Q: The target is an archaeal AbrB/MazE/SpoVT family DNA-binding domain-containing protein, with this sequence: MEIGLYITGKVREDGTILVPEDIRETFRMEEGKYVNYKLVRHARIRDGNVETRSVSRTVWERLTPDGALKIPEDQLEIYDIRESDFVSIYLQESTREG

The starting minibinder is: HKKKVKNINIPIPAEQATEKTFAEARKEIFKAIDEMDLSEKEKARPKKVVRKAIKSLAIGATQVLINIKADNGERLNITIQIQ

This is the structural model for those sequences.
């Protein structure tokens, strides 16, 4: 069985997004450890308009000590992702029964 | 043989983002999971993910999307959006 969860978060000043504690526990995300996730969307609100882009990048990045997920610096540059923009990520797990 | 896909879309106006409304959304989603051709053991993990994802809406998330792909080919896709 495969279970995926999309989370949209606001990009923080340090280029990270917060992952709620319950979600971190559910997906076994440990502080200071690398997390595999897929960057799937970038959105920006400008003058009441929403500018969106689809992204499709599998990422390995370290979870910060406060439970934030780092966006790789090269992805910030390529997609011009800035503080206060919105980013959607995809977390996936596989489970087996029997 | 035809694979079954079910989509659940739950828009919640921001003024209705309450424990009661979240519980109603959870119950609707749990009913859909219960209708899947899965054992009770197989249903437990998707239900846990749903519970935790809905809890994230209560602490500031504006959207949750959950994709469930069962080994038997059934799929359940869930969107909850605070508007």
């Amino acid at each position: 069985m495969e279970i995926g969860l999309y989370i949209t978060g606001k990009v923080r000043e340090d280029g990270t997004i917060l992952v709620p504690e319950d979600i971190r526990e559910t997906f076994r995300m440990e502080e200071g450890k690398y997390v595999n996730y897929k960057l799937v969307r970038h959105a920006r609100i400008r003058d009441g308009n929403v500018e969106t882009r689809s992204v499709s990048r599998t990422v390995w990045e370290r979870l910060t000590p406060d439970g934030a997920l780092k966006i790789p610096e090269d992805q910030l540059e390529i997609y011009d992702i800035r503080e206060s923009d919105f980013v959607s990520i995809y977390l996936q797990e596989s489970t087996r029964e029997g | 043989h035809k694979k079954k896909v079910k989509n659940i879309n739950i828009p919640i106006p921001a003024e209705q983002a309450t424990e009661k409304t979240f519980a109603e959304a959870r119950k609707e989603i749990f009913k859909a999971i219960d209708e899947m051709d899965l054992s009770e053991k197989e249903k437990a993990r998707p239900k846990k993910v749903v519970r935790k994802a809905i809890k994230s809406l209560a602490i500031g998330a504006t959207q949750v999307l959950i994709n469930i792909k069962a080994d038997n080919g059934e799929r359940l896709n869930i969107t909850i959006q605070i508007q």

A: Every structure and binding outcome here is computed, not measured.

Q: In the binder, Val49 on the second helix touches target Ile3, and Lys69 on the second strand pairs its backbone with target Glu2. Does Val49Glu/Lys69Arg improve binding?

A: No, predicted binding declines sharply, and no reliable bound arrangement emerges. A charge beside hydrophobic Ile3 may be costly, but the trial cannot separate the replacements.

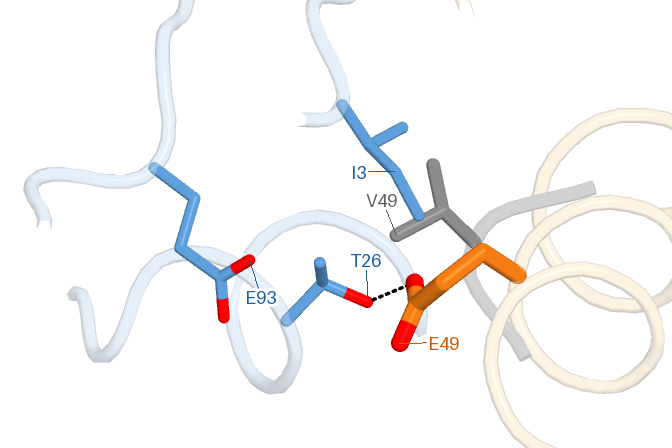
Val49Glu near target Ile3, Thr26 and Glu93, with the old side chain gray, the new one orange and target residues blue. In every panel, a dashed line is a polar contact in that particular model; the text follows the consensus of the predictions, so the two can differ.

Q: Pro46, in the same helix, rests against target Met1 and Ile3. Does Pro46Lys compromise recognition?

A: Yes, predicted recognition is severely compromised, and the binder cannot be placed with confidence. This nonpolar patch probably tolerates a long, charged side chain poorly.

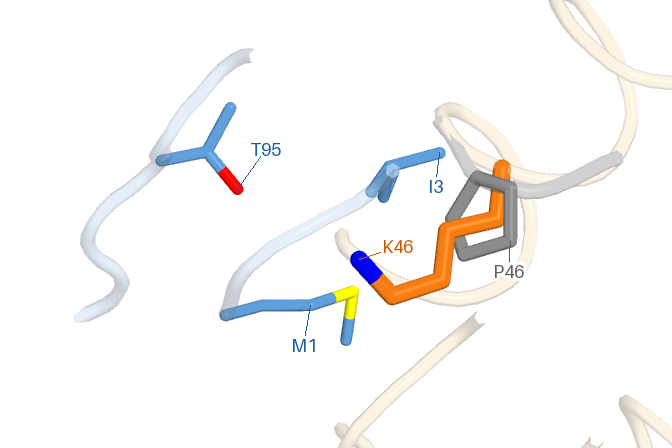
Pro46Lys, overlaid on the parent's pose, with target Met1, Ile3 and Thr95.

Q: Strand residue Leu65 meets target Tyr6 through packing and a backbone hydrogen bond. Should I expect Leu65Gly to leave binding intact, or change it?

A: Expect a change for the better, making this the parent sequence. The backbone bond survives without the packing, so a side chain here may crowd Tyr6.

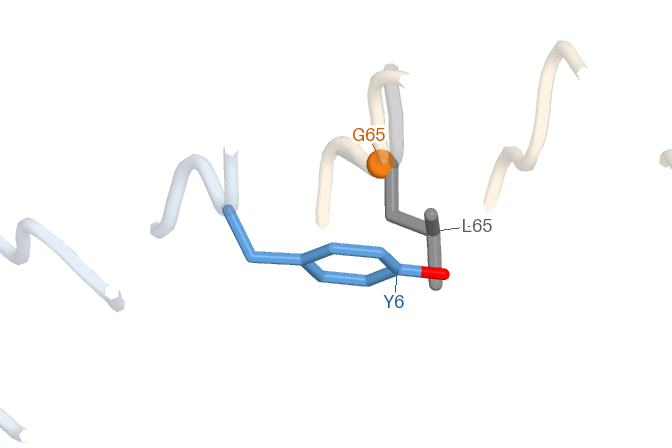
Leu65Gly beside target Tyr6.

Q: Further along the strand, Asn67 pairs its backbone with target Gly4. Does binding get worse or better with Asn67Pro?

A: Worse, the predictions say. Pro67 keeps a backbone bond and touches target Gly4 and Tyr6. Binder Thr62 gains a bond to target Thr8, while binder Arg45 loses one to target Thr26. Proline lacks an amide hydrogen and probably suits strand pairing poorly.

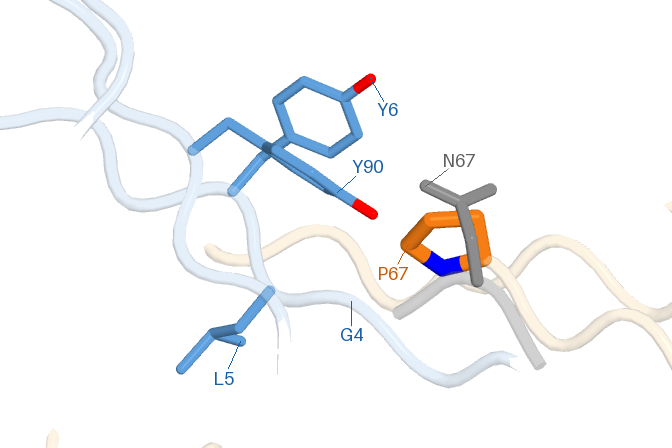
Asn67Pro with target Gly4, Leu5, Tyr6 and Tyr90.

Q: True or false: Pro46Val/Asn67Met, changing the helix contact with target Met1 and Ile3 and the strand partner of target Gly4, weakens the binder.

A: True, it is predicted to be weaker. Those contacts persist, Met67 reaches target Tyr90, and binder Ile68 meets target Met1, so the contacts do not explain the decline.

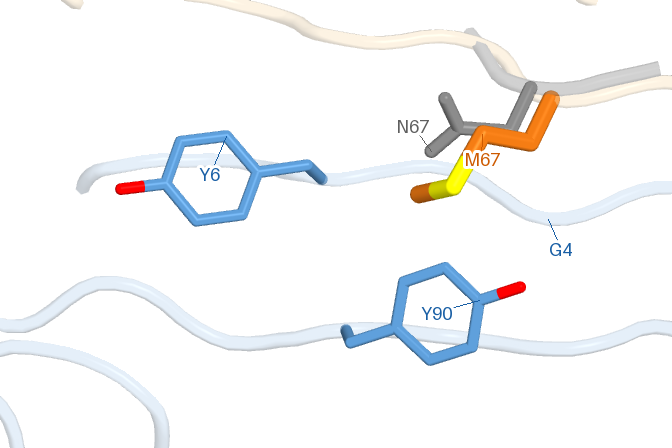
Asn67Met with target Gly4, Tyr6 and Tyr90.

Q: Helix residue Ala53 grazes target Leu5 and Ile23, and strand residue Ile66 grazes target Ile3, Gly4 and Leu5. Would Ala53Ile/Ile66Thr be a gain or a loss?

A: A large predicted loss, with no dependable model of the complex. Added bulk at 53, added polarity at 66, or both may disturb how helix and strand fit together.

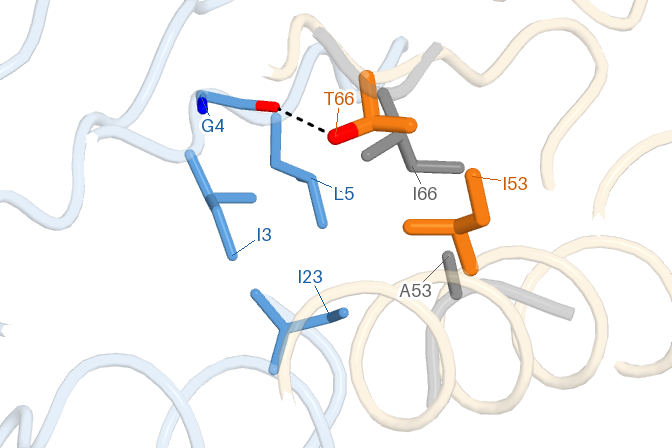
Ala53Ile/Ile66Thr with target Ile3, Gly4, Leu5 and Ile23.

Q: On the helix, Lys55 forms a salt bridge with target Asp22, and Pro46 still touches target Met1 and Ile3. Does Pro46Val/Lys55Arg improve on the parent sequence?

A: No, computed binding declines. Both positions keep their partners, binder Ile68 gains target Met1, and binder Arg45 leaves target Ile3. Two weaker variants now share Pro46Val, which casts suspicion on it without isolating it.

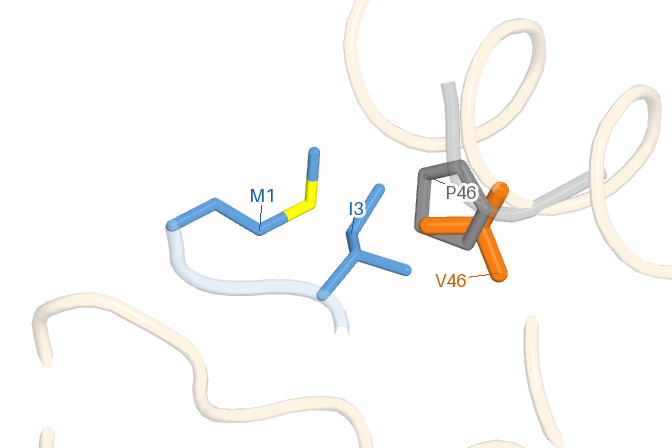
Pro46Val against target Met1 and Ile3.

Q: Helix residue Lys52 also forms a salt bridge with target Asp22. Does Lys52Glu compromise recognition?

A: Yes, modelled recognition suffers. Glu52 touches target Asp22 and Ile23 and hydrogen-bonds to target Thr26, but the bridge is gone, as is binder Lys55's packing against Asp22. This acidic area probably prefers a positive partner.

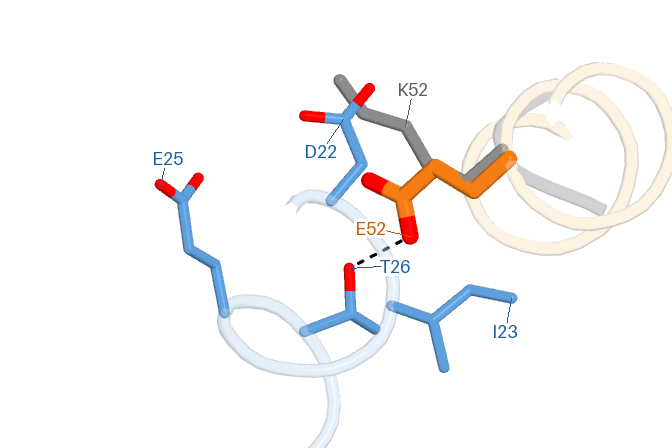
Lys52Glu with target Asp22, Ile23, Glu25 and Thr26.

Q: Gly65 holds target Tyr6 by its backbone alone. Should Gly65Lys leave binding intact, or change it?

A: Change it, for the worse, by prediction. Lysine keeps the backbone bond and leans on Tyr6 as leucine does, again suggesting that bulk is unwelcome here.

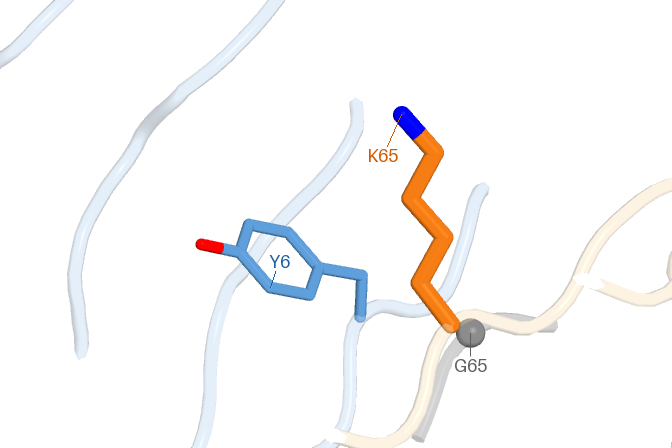
Gly65Lys beside target Tyr6.

Q: Loop residue Ala61 has no consistent contact with the target. Is binding worse or better with Ala61Leu?

A: Better, the predictions indicate, and the replacement is carried forward. Leu61 reaches target Ile7 and Pro20, and binder Ser56 gains target Ile23. Leucine probably covers a hydrophobic patch that alanine is too short to reach.

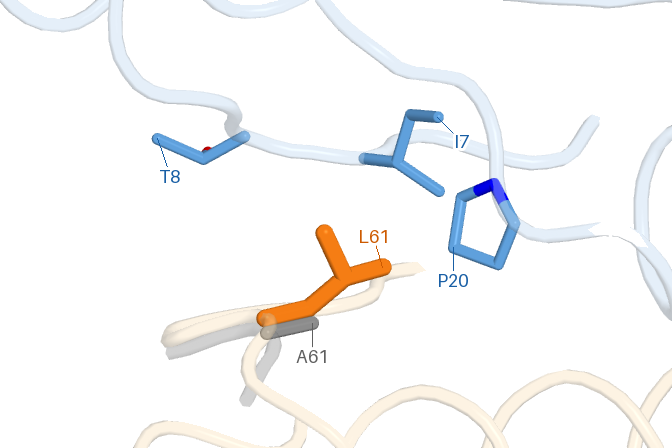
Ala61Leu with target Ile7, Thr8 and Pro20.

Q: Helix residue Arg45 touches target Ile3, bonds to the backbone of target Thr26 and bridges to target Glu93, while Lys52 bridges to target Asp22. True or false: Arg45Asn/Lys52Thr weakens binding.

A: True, predicted binding weakens. Asn45 still touches Ile3, Thr52 touches target Asp22 and Ile23, and binder Ile59 meets target Pro20. Both salt bridges vanish, a likely cause, though each one's share is unknown.

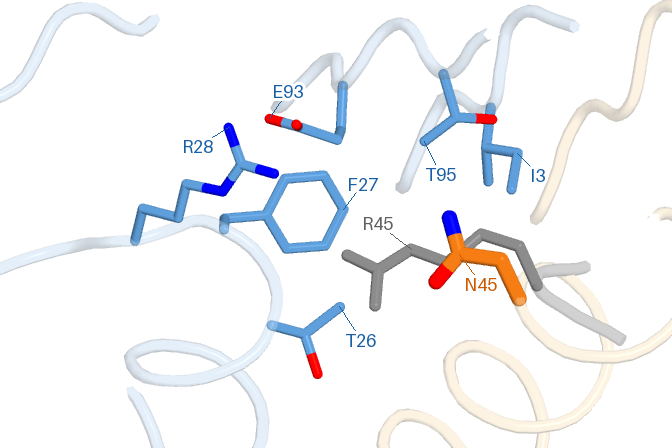
Arg45Asn with target Ile3, Thr26, Phe27, Arg28, Glu93 and Thr95.

Q: With Leu61 in the parent sequence, Asn67 still pairs with target Gly4. Would Asn67Pro now be a gain or a loss?

A: A predicted loss, this time a large one, leaving no trustworthy bound position. That fits proline disrupting the strand, although the greater severity is unexplained.

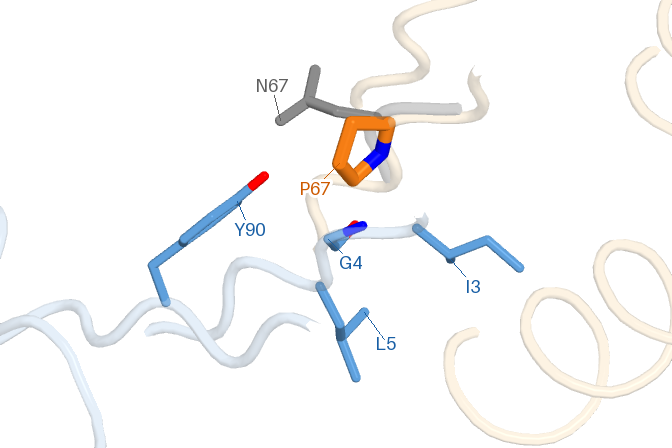
Asn67Pro, overlaid on the parent's pose, with target Ile3, Gly4, Leu5 and Tyr90.

Q: Helix residue Ser56 lies against target Pro20 and Ile23. Does Ser56Gln improve binding over the parent sequence?

A: No, modelled binding declines. Glutamine keeps both contacts, but binder Leu61 loses target Pro20, and binder Gln63 loses its backbone bond to target Thr8. The longer side chain may push the nearby loop away.

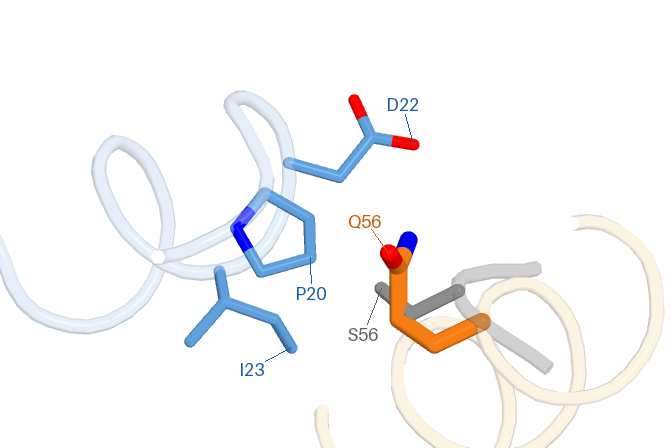
Ser56Gln with target Pro20, Asp22 and Ile23.

Q: On the helix, Lys48 has no lasting target contact and Ile59 only brushes target Pro20. Does Lys48Glu/Ile59Lys compromise recognition?

A: No, predicted recognition improves greatly, and both replacements join the parent sequence. Lys59 bridges to target Asp22, while Glu48 skims target Thr26. Binder Lys52 switches its bridge to target Glu25, it and binder Arg45 gain contacts with Thr26, and binder Leu38 leaves target Met1. Better charge pairing is a plausible reason, but neither replacement can take sole credit.

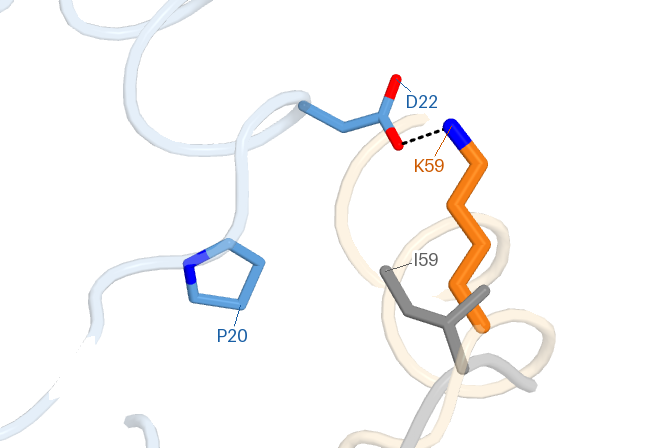
Ile59Lys with target Pro20 and Asp22.

Q: Lys55 still lies against target Asp22 and bridges to it. Should I expect Lys55Tyr to leave binding intact, or change it?

A: Expect a change for the worse. Tyrosine keeps the packing but cannot form the salt bridge, so charge appears to matter even with binder Lys59 nearby.

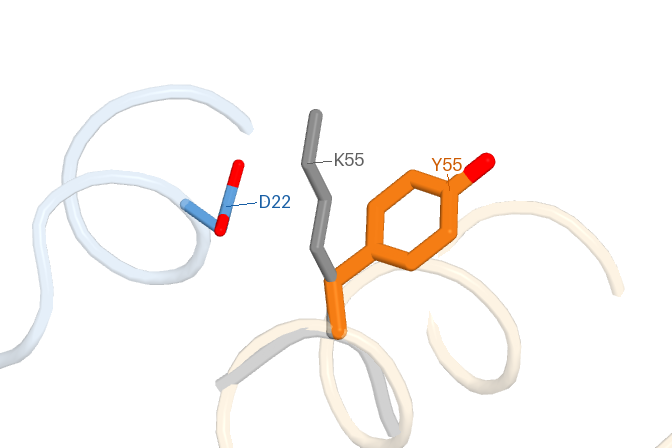
Lys55Tyr beside target Asp22.

Q: Loop residue Thr62 lightly touches target Thr8, as strand residue Ala70 does target Met1. Does binding get worse or better with Thr62Pro/Ala70Lys?

A: Better, by prediction, and both are kept. Pro62 settles against target Thr8 and Lys70 against target Glu97. Binder Leu38 regains Met1, while binder Ser56 loses target Ile23. A stiffer loop, a positive charge near Glu97, or both could be responsible.

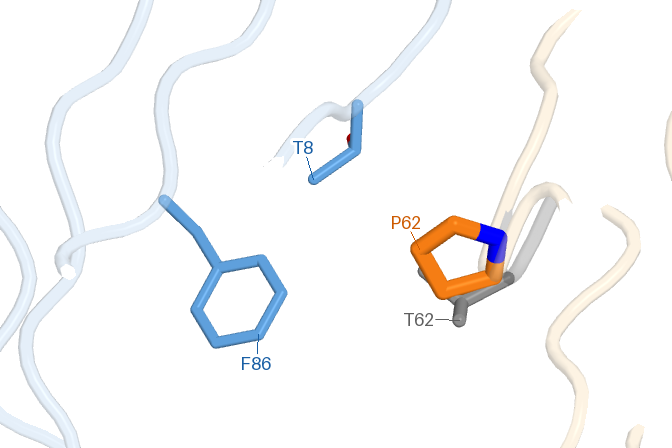
Thr62Pro with target Thr8 and Phe86.

Q: Arg45 now touches target Ile3, bonds to both backbone and side chain of target Thr26, and both packs against and bridges to target Glu93. True or false: Arg45Lys weakens the binder.

A: True, it is predicted to be much weaker. Lysine keeps Ile3, the backbone bond and the bridge, but loses the other bond and the Glu93 packing. Binder Lys52 also leaves Thr26 and bridges to target Asp22 again. Arginine's broad guanidinium group probably supplies bonding that charge alone cannot.

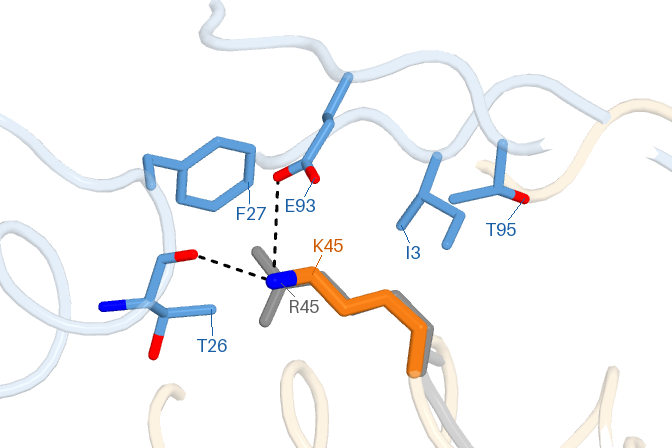
Arg45Lys with target Ile3, Thr26, Phe27, Glu93 and Thr95.

Q: Gly65 pairs with target Tyr6, and loop residue Asp71 touches and hydrogen-bonds to target Glu97 despite their like charges. Would Gly65Lys/Asp71Asn be a gain or a loss?

A: A predicted loss. Lys65 presses on Tyr6, Asn71 leaves Glu97 and only grazes target Met1, and binder Ser56 regains target Ile23. Gly65Lys is unfavorable alone in an earlier trial, so the effect of Asp71Asn remains unclear.

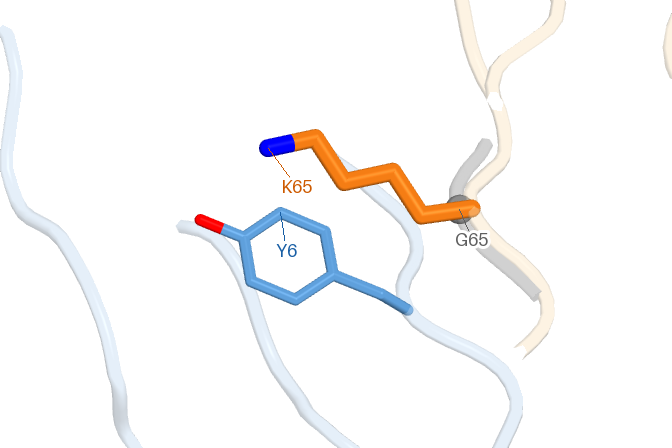
Gly65Lys next to target Tyr6.

Q: Which design is best overall?

A: The one carrying Lys48Glu/Ile59Lys/Ala61Leu/Thr62Pro/Leu65Gly/Ala70Lys, which has a confidently modelled interface and far better predicted binding than the start. Its sequence is: HKKKVKNINIPIPAEQATEKTFAEARKEIFKAIDEMDLSEKEKARPKEVVRKAIKSLAKGLPQVGINIKKDNGERLNITIQIQ

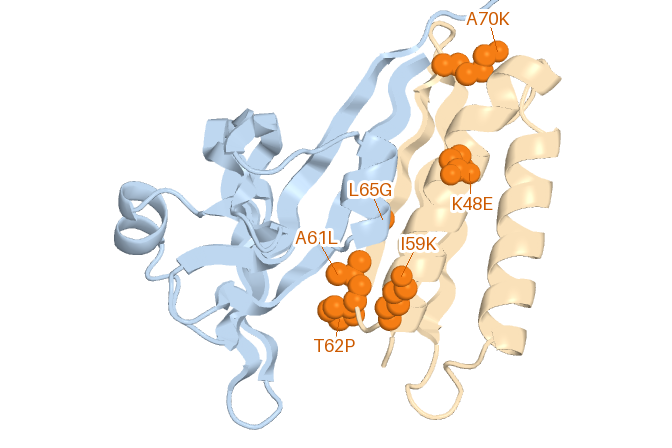
The whole final complex, with the target pale blue, the binder pale orange and side chains that differ from the start as orange spheres.

Q: What does this target want from a binder?

A: The predictions favor a strand whose positions 63, 65, 67 and 69 pair by backbone with target Thr8, Tyr6, Gly4 and Glu2, with glycine at 65 and asparagine retained at 67. They favor nonpolar Pro46 and Val49 over the target's Met1 and Ile3 patch, Leu61 over target Ile7 and Pro20, and a small residue at 56. Pro62 and Lys70 are supported only as a pair, as are Glu48 and Lys59.

Along the helix, they favor arginine at 45 for target Thr26 and Glu93, and lysines at 52, 55 and 59 facing target Asp22 and Glu25. They argue against removing those positive charges, placing charge against the Ile3 patch, adding bulk at 56 or 65, and putting proline at 67.